The target is the helicase HerA barrel domain-containing protein from Thermoanaerobacteraceae.

Target sequence: MNQNHIGEVIETSTQKFLCQSIKLNDGPDFGSFVKTTSNDITIYGIVYNVSTMSDDQSRKPVAFGLSEEELKMQQPQIFELMHTYFEVQIIGYKKDRYIGLIPPKPAKIHAFTYPCDESDLKCIRENLNYIKYILNSKTGIEDELIAAAIRNLYSHDSDEKTYLIEVGKELIRLLKNDFDRYVTIKRMCNI

Starting minibinder: NSAKDKLAEEALEFAKEIIKELKESGYIDEKAADELNEELEEVKEEIKEEDIEDEEEVKEKLLEKMQKVFRKVIKKYGLKISAETIMGMLEFFF

In silico complex, binder last:
């Protein structure tokens, strides 16, 4: 019984899923970790895109030059057609224990999505496979997403130098022929 | 003091892992890797013997000495990777 979901799955696969946010213009942050439970499996992922758009492609809002309060009073119909979505790259799942692998089944349509808590982040941090899945995600922003993931996992684990060392080793292994990319990602971590 | 010694030992351990991965990736051969590891061990011992108590000063001296070792060995063996790239990899530690 969890009352604090942030979204609901509306499109799903074993590699990615799409959520509608419960609040317009209030989706989870880029690079944040989320989870959803289906079939007694908790699926973990990283948010790589958040967008707000009309459900009807022919009915996009017009730029009125009004504040949000003015729009709510003068053009409330715009808010009825607009939704915020977030896209999630899957990085692991948990059944009896955390497994940093692609889950055997996708999330169910309409499953609730929640932010990851500290115990979730600890599991993700301790299994570096998320780096590989982000690198292979084909999002077009893999390097920035890796850096965001590292920033989020490090900031939730006070001053653990061991984590950063293990990340460095894994990046060297995965990027072995592109060490300039390694340095670029390290710089983007800004830590 | 023991905090300085621990920092030097951890820095060397991380540098050795980088050298191992570079060797396994083919960027350096066994002779270059052995010489790097030997010279970096000497850097660790030099830092342990220095009378430095400030953690940031220890880090700065470690980086400086390690960079000199990498530049020397890279030039000696004509290696295809720069000292700057290797030192950039070490930034996760420092």
């Amino acid at each position: 019984m969890n009352q604090n979901h942030i979204g609901e799955v509306i499109e799903t696969s074993t590699q990615k899923f799409l959520c509608q946010s419960i609040k317009l213009n209030d989706g989870p942050d880029f690079g944040s970790f989320v989870k959803t439970t289906s079939n007694d499996i908790t699926i973990y992922g990283i948010v790589y895109n958040v967008s707000t758009m009309s459900d009807d492609q022919s009915r996009k809002p017009v730029a009125f030059g009004l504040s949000e309060e003015e729009l709510k009073m003068q053009q409330p119909q715009i808010f009825e057609l607009m939704h915020t979505y977030f896209e999630v790259q899957i990085i692991g799942y948990k059944k009896d224990r955390y497994i940093g692998l692609i889950p055997p089944k996708p999330a169910k349509i309409h499953a609730f999505t929640y932010p990851c808590d500290e115990s979730d982040l600890k599991c993700i941090r301790e299994n570096l496979n998320y780096i590989k899945y982000i690198l292979n995600s084909k999002t077009g922003i893999e390097d920035e997403l890796i850096a965001a993931a590292i920033r989020n996992l490090y900031s939730h684990d006070s001053d653990e130098k061991t984590y950063l060392i293990e990340v460095g080793k894994e990046l060297i292994r995965l990027l072995k022929n592109d060490f300039d990319r390694y340095v670029t990602i390290k710089r983007m971590c800004n830590i | 003091n023991s905090a300085k010694d621990k920092l030097a030992e951890e820095a060397l351990e991380f540098a050795k892992e980088i050298i191992k991965e570079l060797k396994e990736s083919g960027y350096i051969d066994e002779k270059a890797a052995d010489e790097l590891n030997e010279e970096l061990e000497e850097v660790k011992e030099e830092i342990k013997e220095e009378d430095i108590e400030d953690e940031e000063e220890v880090k700065e001296k470690l980086l400086e000495k390690m960079q000199k070792v990498f530049r020397k060995v890279i030039k000696k063996y004509g290696l295809k990777i720069s000292a700057e790239t290797i030192m950039g990899m070490l930034e996760f530690f420092f």

None of these binders has been made or assayed, so every structure and outcome is a computed prediction.

The first step, E17F, ranks higher than the starting design and becomes the incumbent. On the binder's first helix, Glu17 rests only against the target's Lys169, whereas Phe17 also reaches Ile172 and Arg173. Lysine and arginine have long hydrocarbon stems beneath their charged tips, and together with the isoleucine these probably make a good bed for a ring.

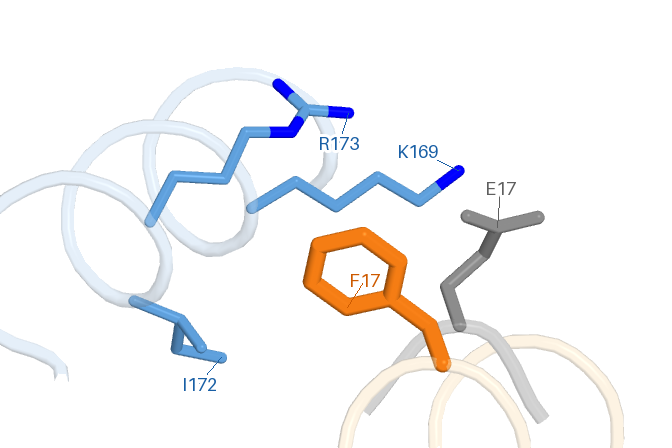
E17F beside target Lys169, Ile172 and Arg173, with the old side chain gray, the new one orange and target residues blue. Only one of the repeated predictions is pictured each time, with dashes for its possible hydrogen bonds; only those that persist from model to model count as bonds in the text.

F93L scores below the incumbent and is dropped. Near the end of the binder's fourth helix, Phe93 lies against the target's Lys161 and Ile165, while leucine touches only Ile165. Binder Phe14 also trades target Ile165 for Ile172. The short, branched side chain may fit this patch less well.

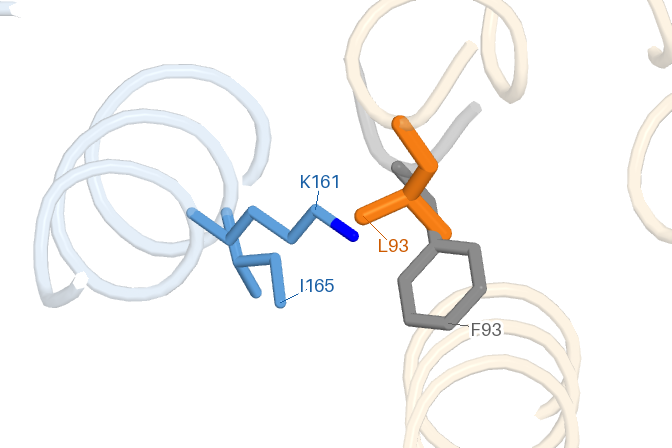
F93L with target Lys161 and Ile165.

With F17E/E21Q, the binder is far less likely to bind, by the model, and the incumbent stays. The pair removes the ring at binder position 17 and neutralizes Glu21, which lies against the target's Ile172. No reliable bound arrangement emerges, so there are no new contacts to interpret.

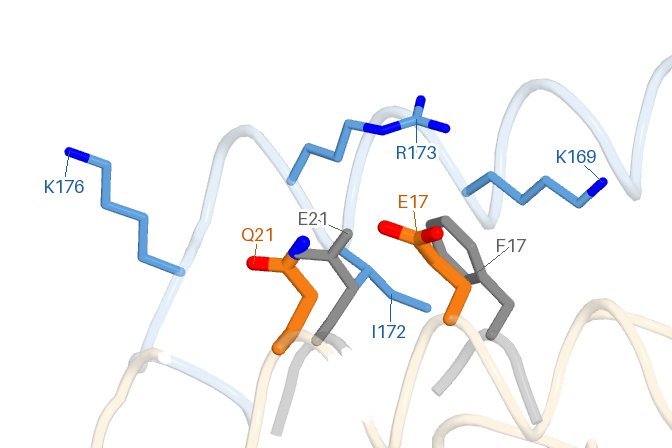
F17E/E21Q with target Lys169, Ile172, Arg173 and Lys176.

E91W/F93W ranks lower and is set aside. Binder Glu91 leans on the target's Lys186 and forms a salt bridge with Arg187, but Trp91 only grazes Lys186. Trp93 moves into the pocket lined by target Leu164, Val167, Gly168, Leu171 and Tyr182, and binder Phe92 loses its hold on Val167, Gly168 and Leu171. The larger ring seems to compete for a site that is already filled, although either change could be responsible.

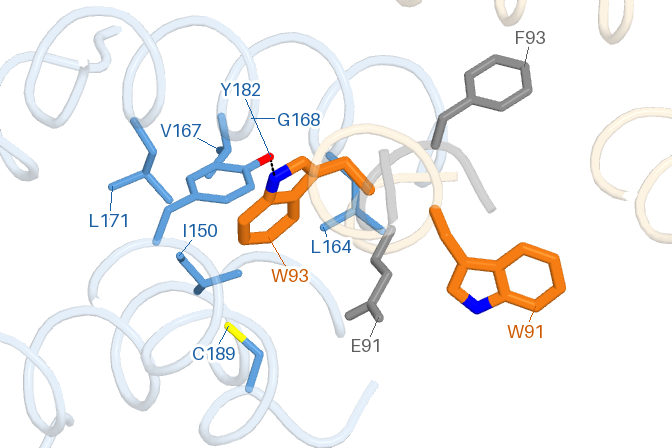
E91W/F93W with target Ile150, Leu164, Val167, Gly168, Leu171, Tyr182 and Cys189.

The charge reversal E91K is predicted to bind more weakly, leaving the incumbent in place. The salt bridge to the target's Arg187 disappears, and the new lysine scarcely reaches Lys186. A positive side chain is plausibly unwelcome beside these basic residues. Next door, binder Phe92 slips off target Leu164 and meets Cys189.

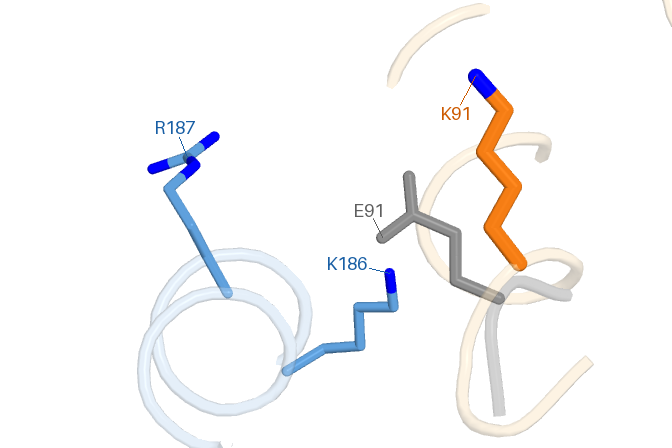
E91K with target Lys186 and Arg187.

E10L/T85K is far superior by the score, and both changes are carried forward. Binder Glu10 has no lasting contact, but Leu10 settles against the target's Lys161 and Ile165, extending the nonpolar face of the first helix. On the fourth helix, Lys85 keeps the threonine's contact with target Phe179 and gives up its hydrogen bond to Asp180. Binder Glu13 also gains a salt bridge to target Lys169. The added leucine packing is an attractive explanation, but neither change is tried alone.

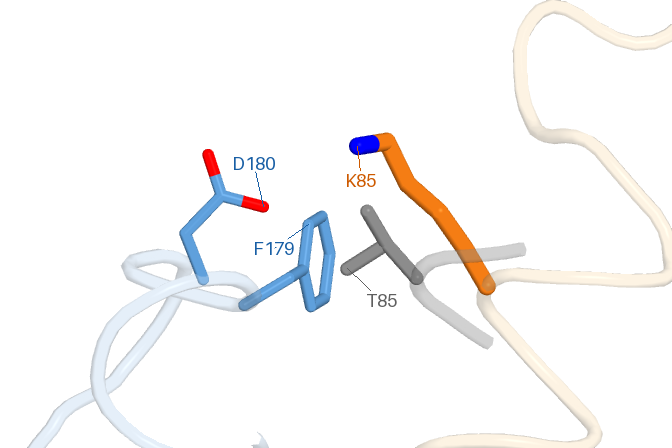
T85K with target Phe179 and Asp180.

I81L scores far below this new incumbent and is discarded. From a binder loop, Ile81 rests on the target's Phe179, whereas leucine makes no persistent contact. Farther away, binder Phe93 loses its packing and backbone hydrogen bond with target Lys161. The two isomers differ only in where they branch, which suggests that shape matters here as well as hydrophobicity.

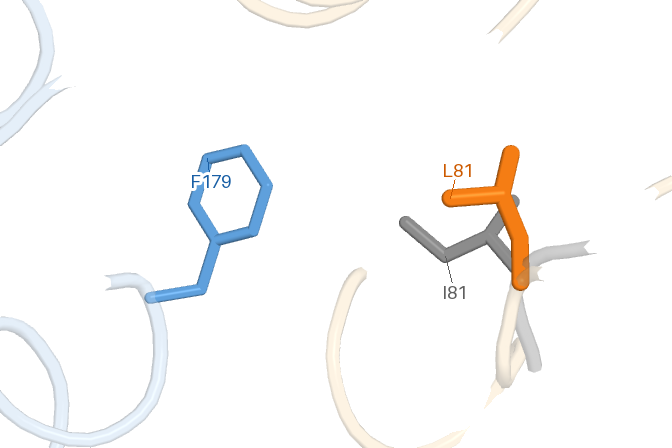
I81L with target Phe179.

E13D/E91S ranks higher and takes over as the incumbent. Binder Glu13 pairs with the target's Lys169 but also sits near the like-charged Glu166. The shorter Asp13 keeps the salt bridge without that close approach. Ser91 gives up the bridge to target Arg187 yet stays against Lys186, as tryptophan and lysine hardly do. Relief of repulsion may account for the gain, though the two changes cannot be separated. The Arg187 bridge appears dispensable in this setting.

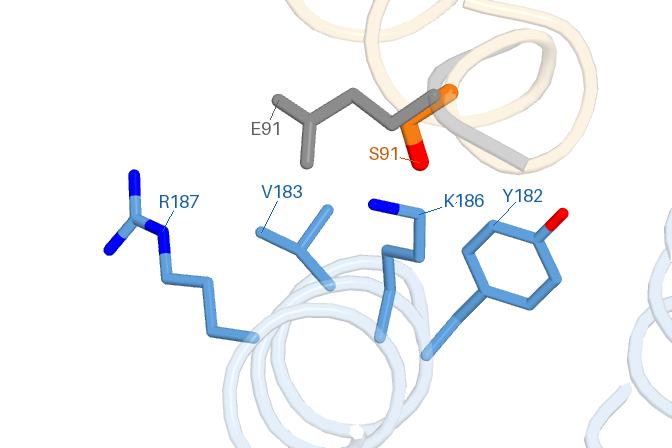
E91S with target Tyr182, Val183, Lys186 and Arg187.

M89L/F93M scores about level with the incumbent and is not adopted. Like the methionine it replaces, binder Leu89 touches the target's Ile172 and Phe179 and hydrogen-bonds to Tyr182 through its backbone, and it adds packing against that tyrosine. Binder Met93 keeps target Ile165 but lets go of Lys161. Both changes may be tolerated, or a gain may offset a loss.

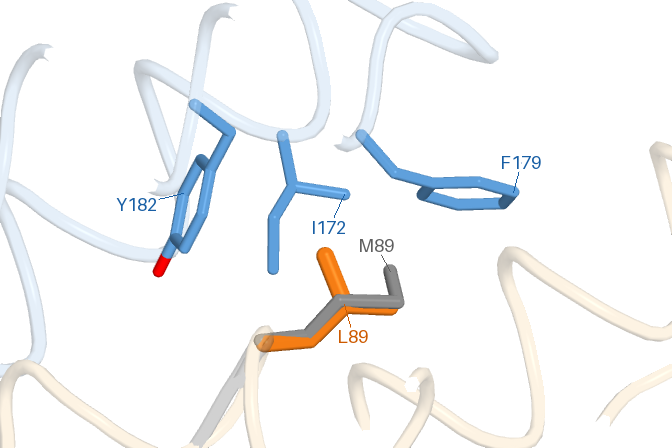
M89L with target Ile172, Phe179 and Tyr182.

For K85N/F93E, predicted binding is much weaker, and the incumbent stands. Binder Asn85 still touches the target's Phe179. Glu93 leaves target Lys161, stays on Ile165, and forms hydrogen bonds to that residue's backbone and to Tyr182, along with a salt bridge to Lys186. Meanwhile binder Tyr27 and Ile81 come off target Phe179, and binder Glu21 comes off Ile172. The new polar bonds may not repay the lost packing and the cost of bringing a charge into a largely nonpolar site, but the asparagine could also contribute.

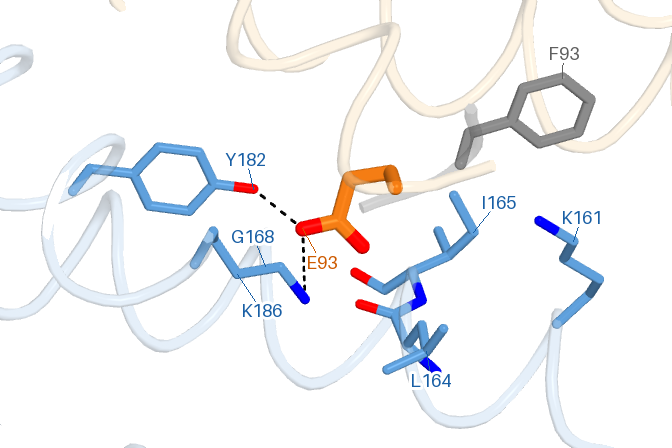
F93E with target Lys161, Leu164, Ile165, Gly168, Tyr182 and Lys186.

K85Q leaves the ranking essentially unchanged, so lysine is retained. Glutamine lies against the target's Phe179 just as lysine does. The positive charge at binder position 85 therefore seems to add little, despite the target's nearby Asp180.

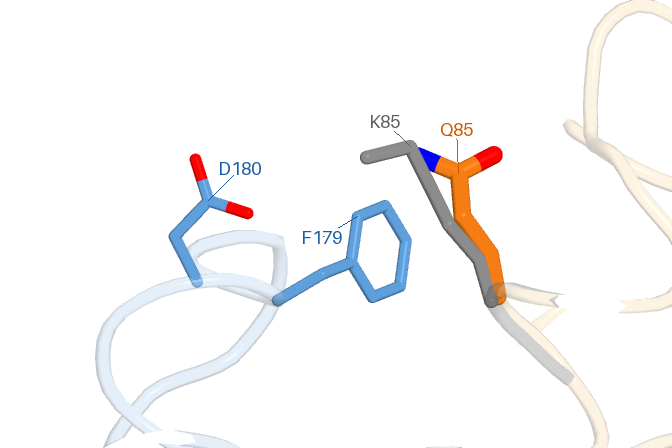
K85Q with target Phe179 and Asp180.

F14S/F17Y is far inferior by the score and is not kept. Binder Phe14 spreads across the target's Ile165, Gly168, Lys169 and Ile172, and serine holds none of them. Glycine has no side chain, so it leaves a hollow on the target helix that a ring can cover. Binder Tyr17 keeps target Lys169 and Ile172 and adds a hydrogen bond to the Lys169 backbone, but loses Arg173. The vacancy at position 14 is the likelier cause, though the tyrosine is not tested separately.

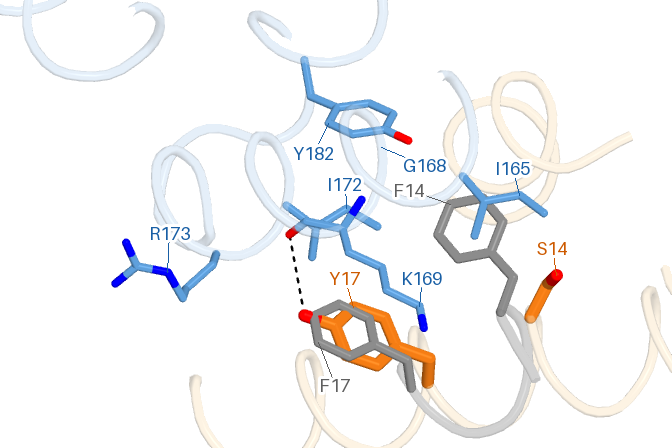
F14S/F17Y with target Ile165, Gly168, Lys169, Ile172, Arg173 and Tyr182.

L22M/F93I ranks below the incumbent, which remains. On the binder's first helix, Met22 touches the target's Phe179 as leucine does. Binder Ile93 preserves the backbone hydrogen bond to target Lys161 but packs only against Ile165. The result echoes F93L and hints that branched aliphatic side chains suit this position poorly, although the methionine may play a part.

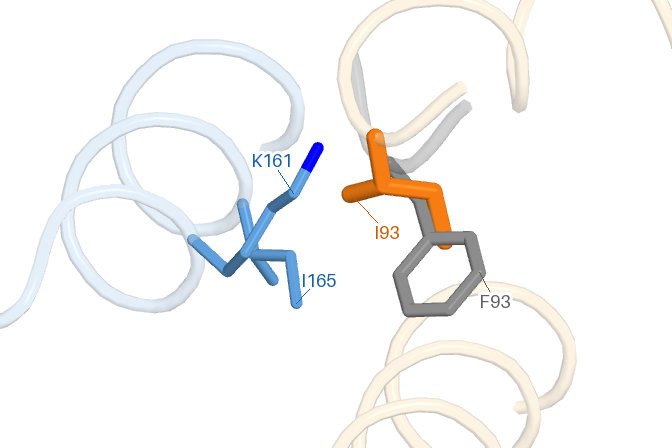
F93I with target Lys161 and Ile165.

F17E on its own is predicted to bind much more weakly and is rejected. The glutamate still lies along the target's Lys169 and Arg173, and even forms a salt bridge with the arginine, but it misses Ile172. Binder Phe14 loses target Ile172 too, and binder Leu10 loses Lys161. Here a complementary charge appears to be a poor substitute for nonpolar coverage.

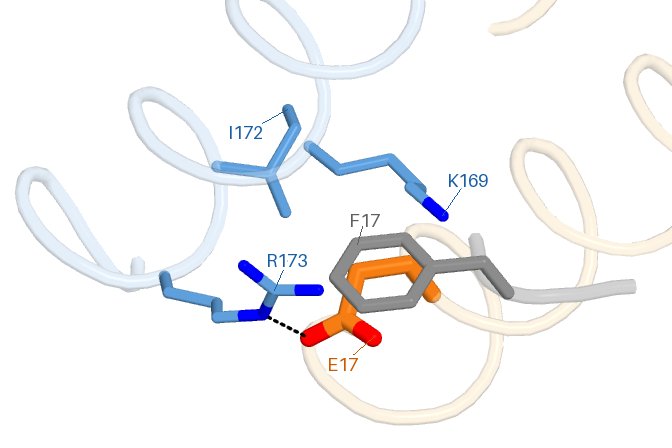
F17E with target Lys169, Ile172 and Arg173.

K6Y/F17S makes binding far less likely, by the model, and the incumbent is unchanged. Early in the first helix, binder Lys6 has a salt bridge to the target's Asp159, which tyrosine exchanges for a hydrogen bond to Thr162. Binder Ser17 reaches only target Lys169, leaving Ile172 and Arg173. The decline fits the other removals of the ring at position 17, though the lost salt bridge may add to it.

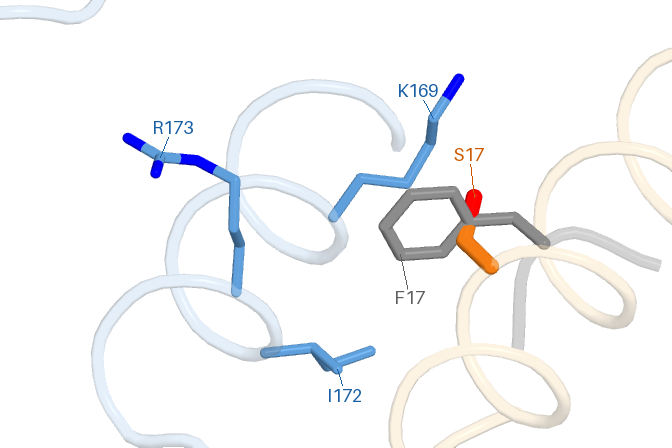
F17S with target Lys169, Ile172 and Arg173.

F93Y scores about the same as the incumbent, and phenylalanine stays. Binder Tyr93 keeps the target's Ile165 while losing both the packing and the backbone hydrogen bond with Lys161. Loss of Lys161 alone thus cannot explain the poorer showing of leucine, and the contacts do not settle why tyrosine fares better.

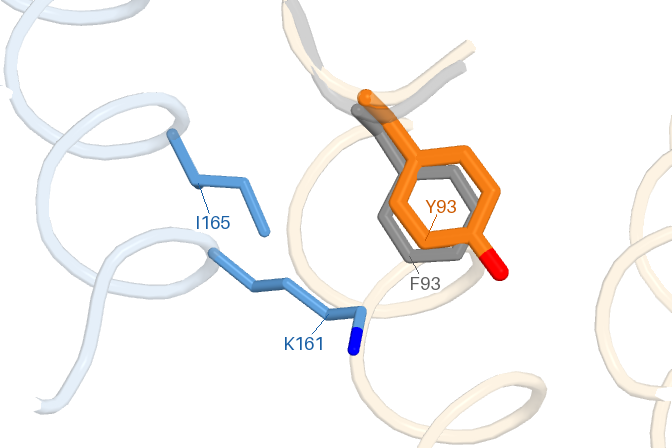
F93Y with target Lys161 and Ile165.

The best design overall carries E10L/E13D/E17F/T85K/E91S. It ranks far above the starting design, and its interface is modelled with confidence.

Final minibinder: NSAKDKLAELALDFAKFIIKELKESGYIDEKAADELNEELEEVKEEIKEEDIEDEEEVKEKLLEKMQKVFRKVIKKYGLKISAEKIMGMLSFFF

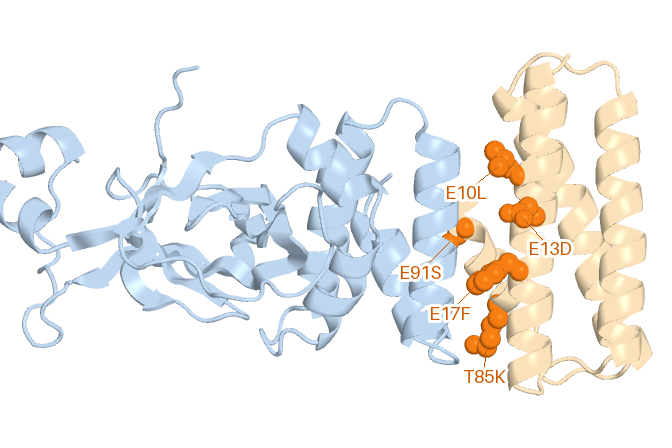
The final complex, with the target pale blue, the binder pale orange and side chains that differ from the start as orange spheres.

For this target, the predictions favor a continuous nonpolar face on the binder's first helix, laid along target Lys161, Ile165, Gly168, Lys169, Ile172 and Arg173. Phenylalanine at binder position 17 has the most direct support, with Phe14 and Leu10 backed by paired changes. Around the target's Phe179, they favor isoleucine over leucine at binder position 81, alongside Leu22, Tyr27 and Met89, while position 85 accepts lysine or glutamine.

On the fourth helix, binder Phe92 fills the pocket formed by target Leu164, Val167, Gly168, Leu171, Tyr182, Lys186 and Cys189, although it is never itself varied. Binder position 93 does well with phenylalanine or tyrosine, and perhaps methionine, against target Ile165. Polar residues suit the rim, where binder Lys6 pairs with target Asp159, binder Asp13 with target Lys169, and binder Ser91 sits beside target Lys186.

The predictions discourage small or charged replacements for the rings at binder positions 14 and 17, lysine at 91 and leucine at 93. Less certainly, they also weigh against tryptophan at 91 and isoleucine, tryptophan or glutamate at 93. Where a new salt bridge comes at the expense of nonpolar packing on this surface, they favor keeping the packing.